# Substitutions at the interface of a helical minibinder

The starting design was a 90-residue helical minibinder that lay with its first helix across a largely helical surface of its target, a mycothiol-dependent maleylpyruvate isomerase metal-binding domain-containing protein from Nocardioides.

Target sequence: MPTLQATYLRAAHTFRAVLDRVGAADLVRPVPSCPGWTVSDVVTHVLEHHEHVLGARLAGDVTGDLMATYAAAIPDDPALAATAPYDTLELTLHAWDVARALEADLRLGEDQLTFLEVLAREAGDTLYAEEGFARLEGDAADPAGLDRQGLALLPFGRREDATA

Starting binder sequence: SARRHVKQWLVLIVQLEFSRSLRAVDRLQDWLRDNADDIIRYAGGDREYLARLERIARDLRRAVRDGDEAAFDRAAAELTRAYRELKALV

Co-folded model of the target and the binder:
């Protein structure tokens, strides 16, 4: 089984790869899966959260070492390790959100899909608790026609339109 | 708005640090040019603030061209400090 550190790093790599595709003109693009947010809003949400959680560990480094610093601390920082599964989820989902806004088809790896499936199963209805995810209902929740990735995203309020 | 421009700037900083590439410097310089008047206004009319950012971008470009990692790191740190100064104003 992959370690928590390895799982986080895969999500961080995925997010960085999508971010690298964001041009200056893309910064203002609406993100369909995050209503009211632009690409820059989603990306800064992720980055500012990491900055906040890491605090003094950043010591003037706000950028490219941020996720490496996070990953390196996971084995020896119980508070960080406790939040790392949700930060891994946030990196994974927001990579998908930004890729969708760029009209790019992001394919998550098998281990990433397993992570989403396990987390959704173990969290159950707590996903939809106060300040949680929006539960999809009706046709938006219909599993018909979705591949594994499409199904894995549904519990997190995301519906892939790639089968249209 | 000032908050939206600050968010865009953070993304450009992170892209620059991630890629350390001339393309990322181009994106920063394009953004500075396109938003120059707004940046000066957010800085309280301080044209020297914009000139500082433009100098930092030129230093980054030179560092990338020369493969000078220490020079890149110094210029990126200056950019980050300038970013935090503006963020604190808005």

Along binder helix 1, Arg4 and Lys7 formed salt bridges with target Asp41, while Gln8, Leu10, Val11, Leu12 and Val14 covered a patch that included target Leu27, Val43, Thr44 and Leu47. Binder Gln15 and, from helix 2, Arg27 hydrogen-bonded to the target backbone around Val22. All structures and binding changes described here came from computation, not from measurement.

Each design carried one binder substitution and was compared with the parent sequence, meaning the best design up to that point.

## 1. p.Gln15Lys

Binder Gln15 rested on target Leu19 and hydrogen-bonded to the backbone of Leu19 and Val22. With lysine there, predicted affinity was lower. The variant could not be placed reliably on the target. An amide both donates and accepts hydrogen bonds, whereas lysine only donates, so it probably matched this backbone less well.

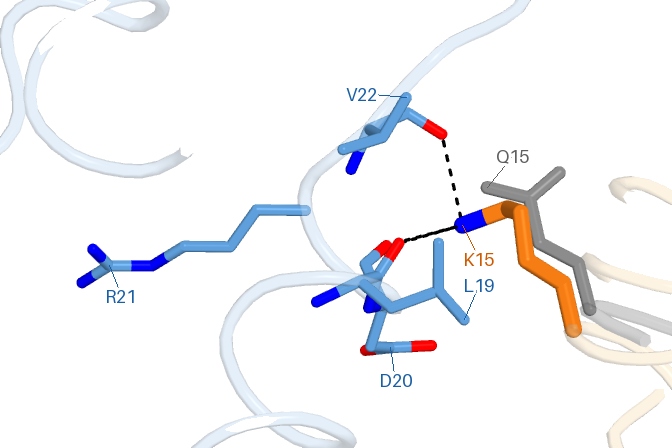
Binder p.Gln15Lys, with the old side chain in gray, the new one in orange, and target Leu19, Asp20, Arg21 and Val22 in blue. Only one of the repeated predictions is pictured each time, with dashes for its possible hydrogen bonds; the discussion ignores those that don't recur across predictions.

## 2. p.Gln8Thr

In helix 1, Gln8 lay against target Leu27. The threonine design was a poorer predicted binder, and its position on the target was uncertain. Threonine branches at its beta carbon, next to the backbone, a shape that may suit this helix less than glutamine does.

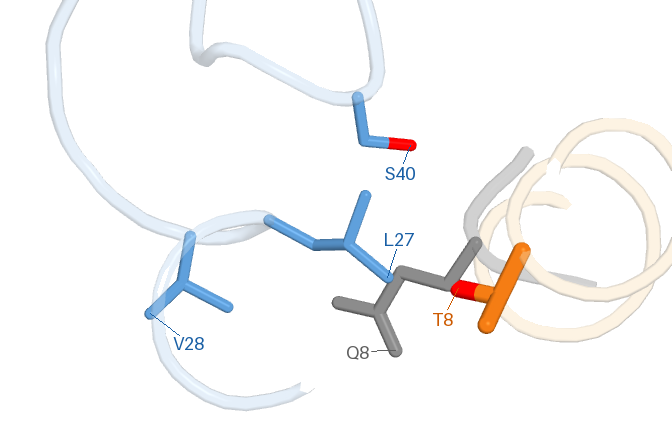
Binder p.Gln8Thr beside target Leu27, Val28 and Ser40.

## 3. p.Arg84Val

Arg84, in binder helix 4, only grazed target Val62. Valine left predicted affinity essentially unchanged, and the parent sequence was retained. The new side chain also just brushed Val62, while binder Thr80 gained a hydrogen bond to target Thr63. Position 84 seemed too peripheral to matter much.

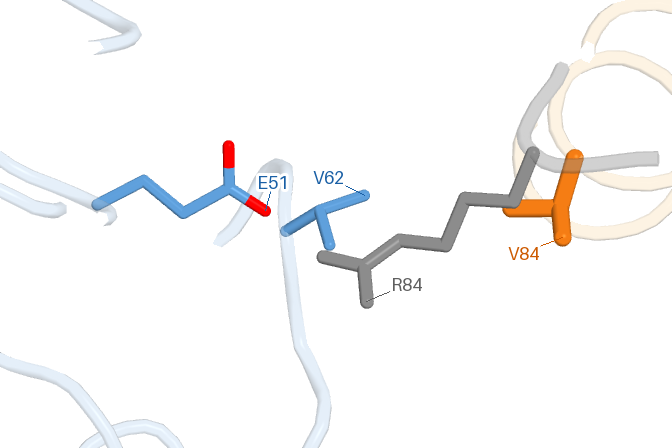
Binder p.Arg84Val with target Glu51 and Val62.

## 4. p.Lys7Tyr

Binder Lys7 lay across target Asp41 and Thr44, forming a salt bridge with the aspartate. Tyrosine was computed to be strongly unfavorable. No dependable complex emerged, but a bulky neutral ring presumably could not replace the charge pair.

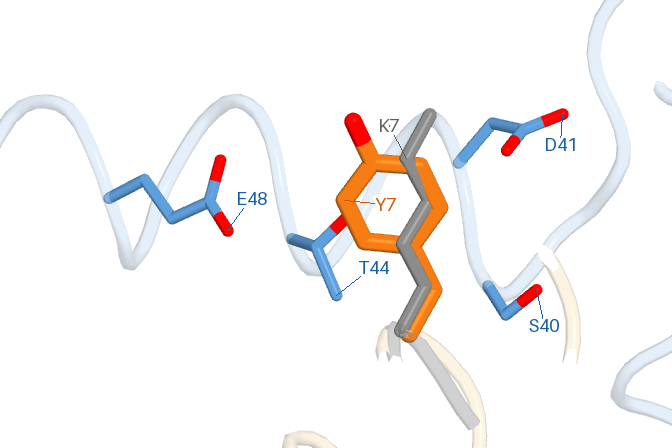
Binder p.Lys7Tyr laid onto the parent's pose, with target Ser40, Asp41, Thr44 and Glu48.

## 5. p.Arg23Phe

From binder helix 2, Arg23 made marginal contact with target Asp20. Phenylalanine was predicted to diminish binding. Its contacts could not be assigned with confidence, though losing a positive charge near an acidic residue was a plausible cost.

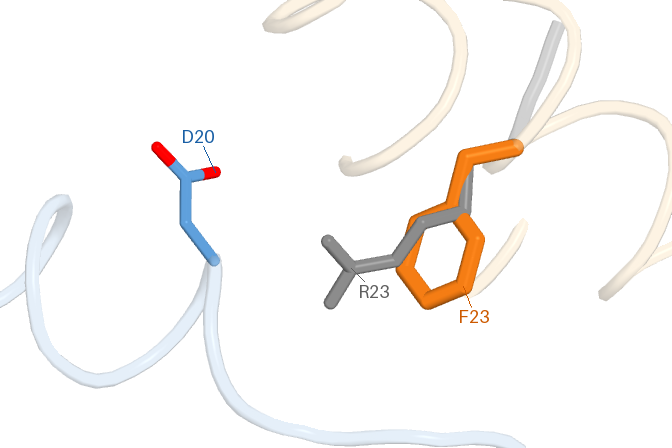
Binder p.Arg23Phe near target Asp20.

## 6. p.Asp30Glu

Asp30, also in binder helix 2, had no consistent partner on the target. Predicted affinity was higher with glutamate, and this design became the parent sequence. Glu30 settled against target Ala24, while binder Glu17 lost its contact with target Thr63. The extra methylene probably supplied reach without altering the charge.

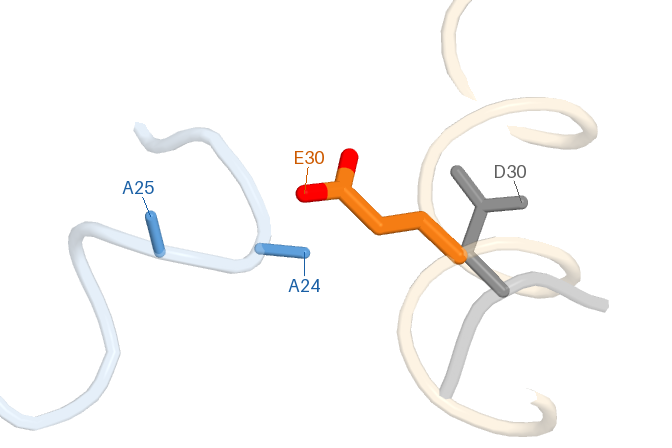
Binder p.Asp30Glu with target Ala24 and Ala25.

## 7. p.Gln8Ile

Isoleucine replaced binder Gln8, the neighbor of target Leu27. The result was a much poorer predicted binder, with no trustworthy bound arrangement. Although hydrophobic like that leucine, isoleucine shares threonine's beta branch, suggesting that shape mattered more here than hydrophobicity.

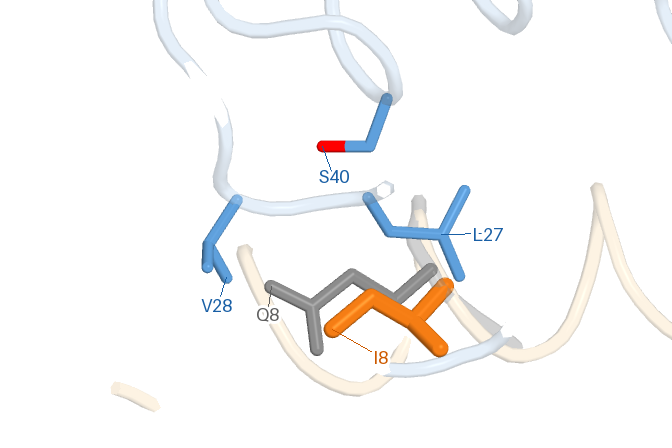
Binder p.Gln8Ile beside target Leu27, Val28 and Ser40.

## 8. p.Gln15Trp

Binder Gln15, hydrogen-bonded to the backbone of target Leu19 and Val22, was exchanged for tryptophan. Predicted affinity was far lower, and the binding geometry was unresolved. Like lysine, tryptophan probably could not reproduce the amide's bonds, and its large ring may also have crowded the site.

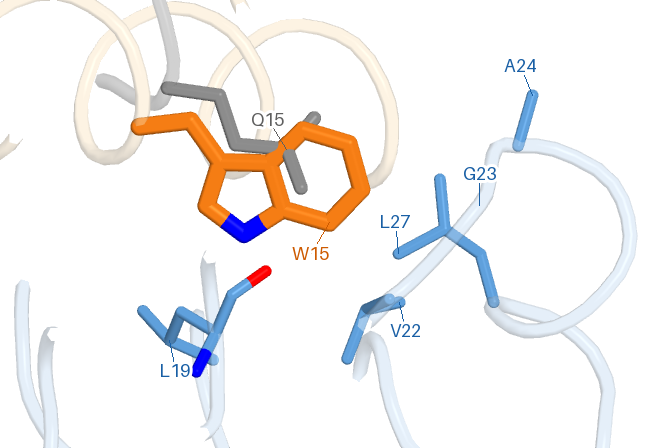
Binder p.Gln15Trp among target Leu19, Val22, Gly23, Ala24 and Leu27.

## 9. p.Arg23Glu

In the parent sequence carrying Glu30, binder Arg23 formed a salt bridge with target Asp20. Reversing its charge was computed to be unfavorable. Glu23 kept no regular contact with the target and was likely repelled by Asp20. Together with the phenylalanine result, this pointed to a preference for positive charge.

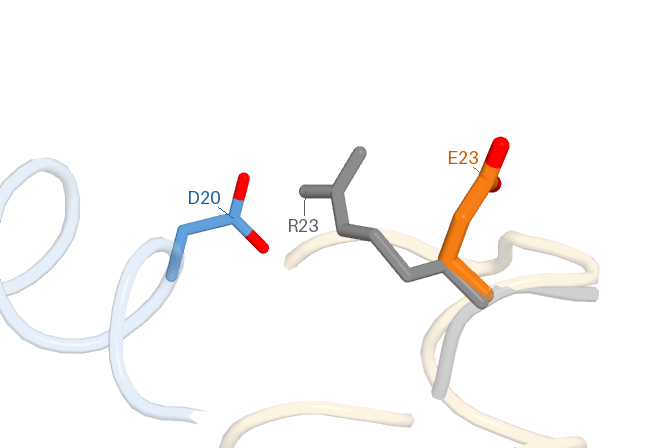
Binder p.Arg23Glu near target Asp20.

## 10. p.Val11Phe

Binder Val11 nestled among target Leu27, Ser40 and Val43. Phenylalanine was predicted to diminish binding sharply. The model found no convincing fit, perhaps because a space suited to valine could not hold an aromatic ring.

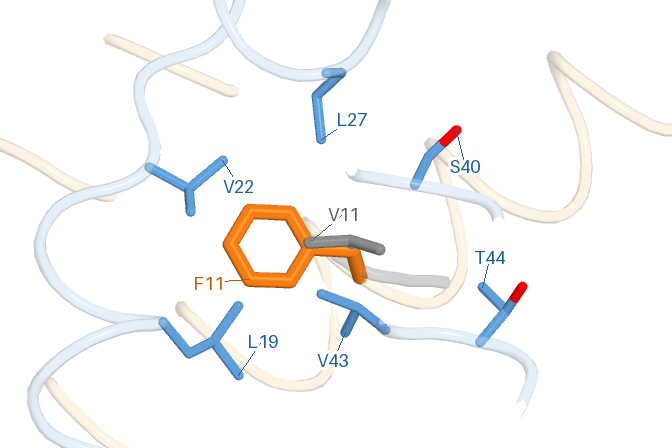
Binder p.Val11Phe superimposed on the parent's pose, with target residues including Leu27, Ser40 and Val43.

## 11. p.Arg4Tyr

Near the start of helix 1, Arg4 leaned on target Asp41 and paired with its charge. Tyrosine made the design a poorer predicted binder. The ring lay against target Val28 instead, and binder Arg84 gained a hydrogen bond to the backbone of target Gly60. These additions apparently did not compensate for giving up a polar contact with Asp41.

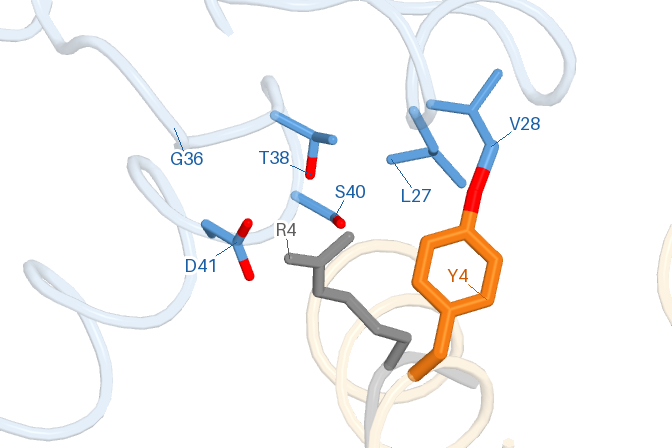
Binder p.Arg4Tyr with target residues including Val28, Thr38 and Asp41.

## 12. p.Arg27Leu

Binder Arg27 covered target Gly23 and hydrogen-bonded to the backbone of target Asp20 and Val22. Predicted affinity was lower with leucine. Leu27 still touched Gly23, but the hydrogen bonds disappeared, as did the contact between binder Glu30 and target Ala24. The backbone here seemed to need a polar partner.

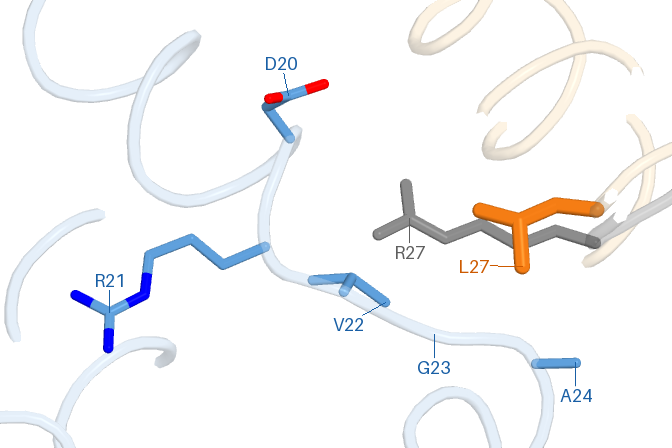
Binder p.Arg27Leu alongside target Asp20 through Ala24.

## 13. p.Val11Met

Methionine took the place of binder Val11 between target Leu27, Ser40 and Val43. This substitution was computed to be highly unfavorable and left the binder's placement in doubt. Since a flexible chain fared badly just as a rigid ring had, size was the likely constraint.

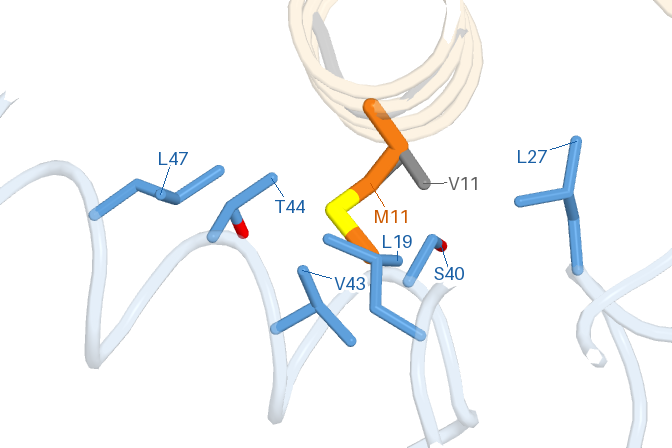
Binder p.Val11Met laid onto the parent's pose, with target residues including Leu27, Ser40, Val43 and Leu47.

## 14. p.Lys7Leu

Binder Lys7, which contacted target Thr44 and formed a salt bridge with target Asp41, became leucine. Predicted affinity was much lower, and no reliable interface could be modelled. Leucine and tyrosine both offered nonpolar surface without charge, so the salt bridge was probably what both lacked.

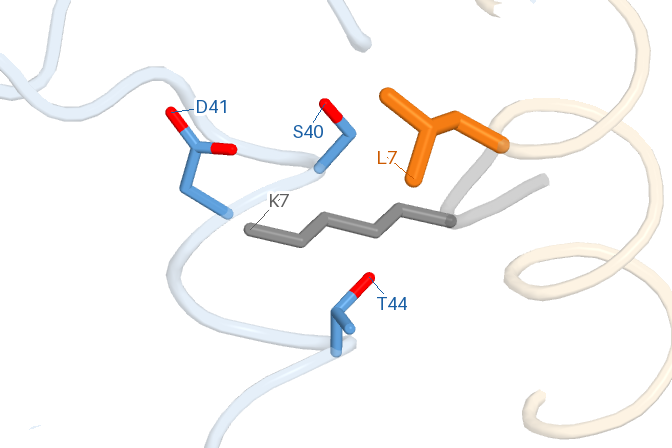
Binder p.Lys7Leu with target Ser40, Asp41 and Thr44.

## 15. p.Leu10Val

From helix 1, Leu10 spanned target Thr44 and Leu47. Shortening it to valine was predicted to diminish binding. Val10 reached only Thr44, and the salt bridge between binder Arg4 and target Asp41 was also lost. Leucine's length likely helped seat the helix.

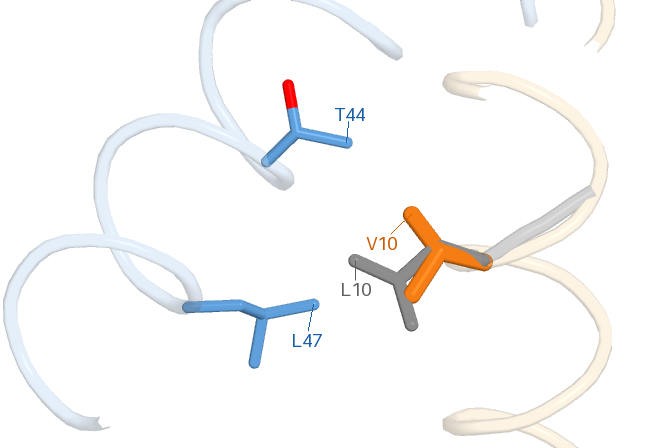
Binder p.Leu10Val beside target Thr44 and Leu47.

## 16. p.Arg4Gln

Glutamine replaced binder Arg4, a salt-bridge partner of target Asp41. This design was a far better predicted binder and became the parent sequence, retaining Glu30. Gln4 hydrogen-bonded to Asp41, preserving a polar link that tyrosine had lost. With binder Lys7 already supplying charge, a shorter neutral donor may have fitted more easily, though the contacts alone did not explain so large a gain.

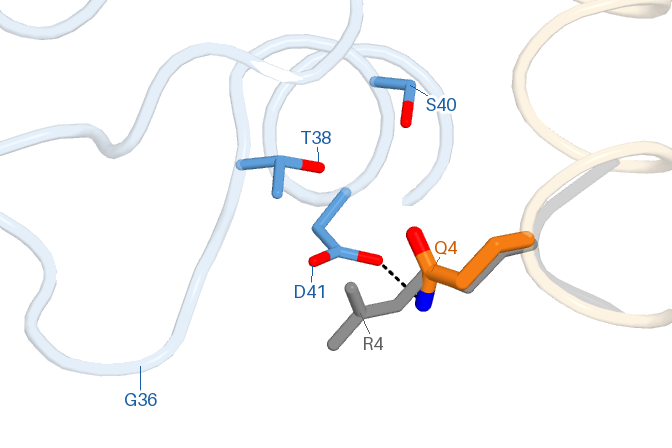
Binder p.Arg4Gln with target Gly36, Thr38, Ser40 and Asp41.

## 17. p.Arg27Asn

Binder Arg27, lying over target Gly23 and bonded to the backbone of target Asp20 and Val22, was changed to asparagine. The substitution was predicted to boost binding greatly and was carried forward. Asn27 kept the Val22 bond and the Gly23 contact. Binder Arg23 gained a hydrogen bond to the backbone of target Arg21, while binder Gln15 no longer packed against target Leu19. Unlike leucine, asparagine could still bond to the loop, and its compactness perhaps let helix 2 sit better.

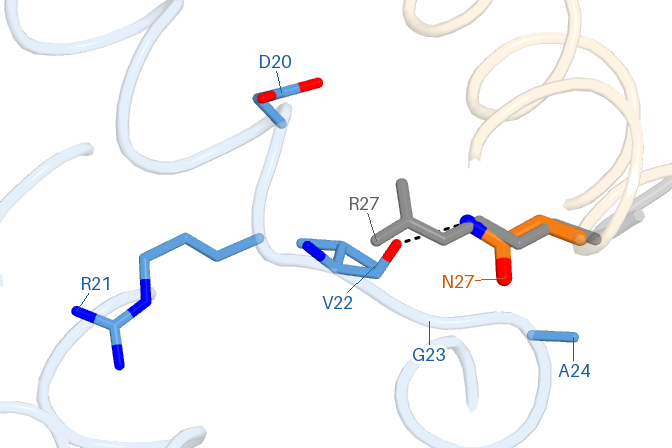
Binder p.Arg27Asn alongside target Asp20 through Ala24.

## What the target wants from a binder

The best design combined p.Arg4Gln, p.Arg27Asn and p.Asp30Glu. Its predicted affinity was far higher than that of the starting design, and its interface was modelled with confidence.

Final binder sequence: SARQHVKQWLVLIVQLEFSRSLRAVDNLQEWLRDNADDIIRYAGGDREYLARLERIARDLRRAVRDGDEAAFDRAAAELTRAYRELKALV

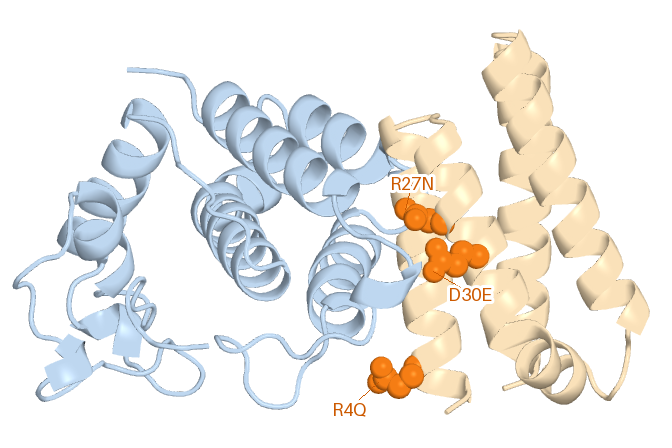
The final complex, with the target in pale blue, the binder in pale orange, and side chains that differ from the start as orange spheres.

Binder helix 1 carried most of the interface. There the predictions favored a small valine at 11 among target Leu27, Ser40 and Val43, and a leucine at 10 long enough to reach target Leu47. They preferred glutamine at 8 against target Leu27, and at 15 for the backbone of target Leu19 and Val22. Target Asp41 was best served by a positive lysine at 7 together with a neutral amide at 4.

On binder helix 2, the predictions favored arginine at 23 near target Asp20, a compact hydrogen-bonding side chain at 27 for the loop at target Val22, and glutamate at 30 to reach target Ala24. Across the binder, they argued against extra bulk at 11, beta branching at 8 or 10, loss of positive charge at 7 or 23, replacing the amide at 15, an aromatic ring at 4, and a purely nonpolar side chain at 27.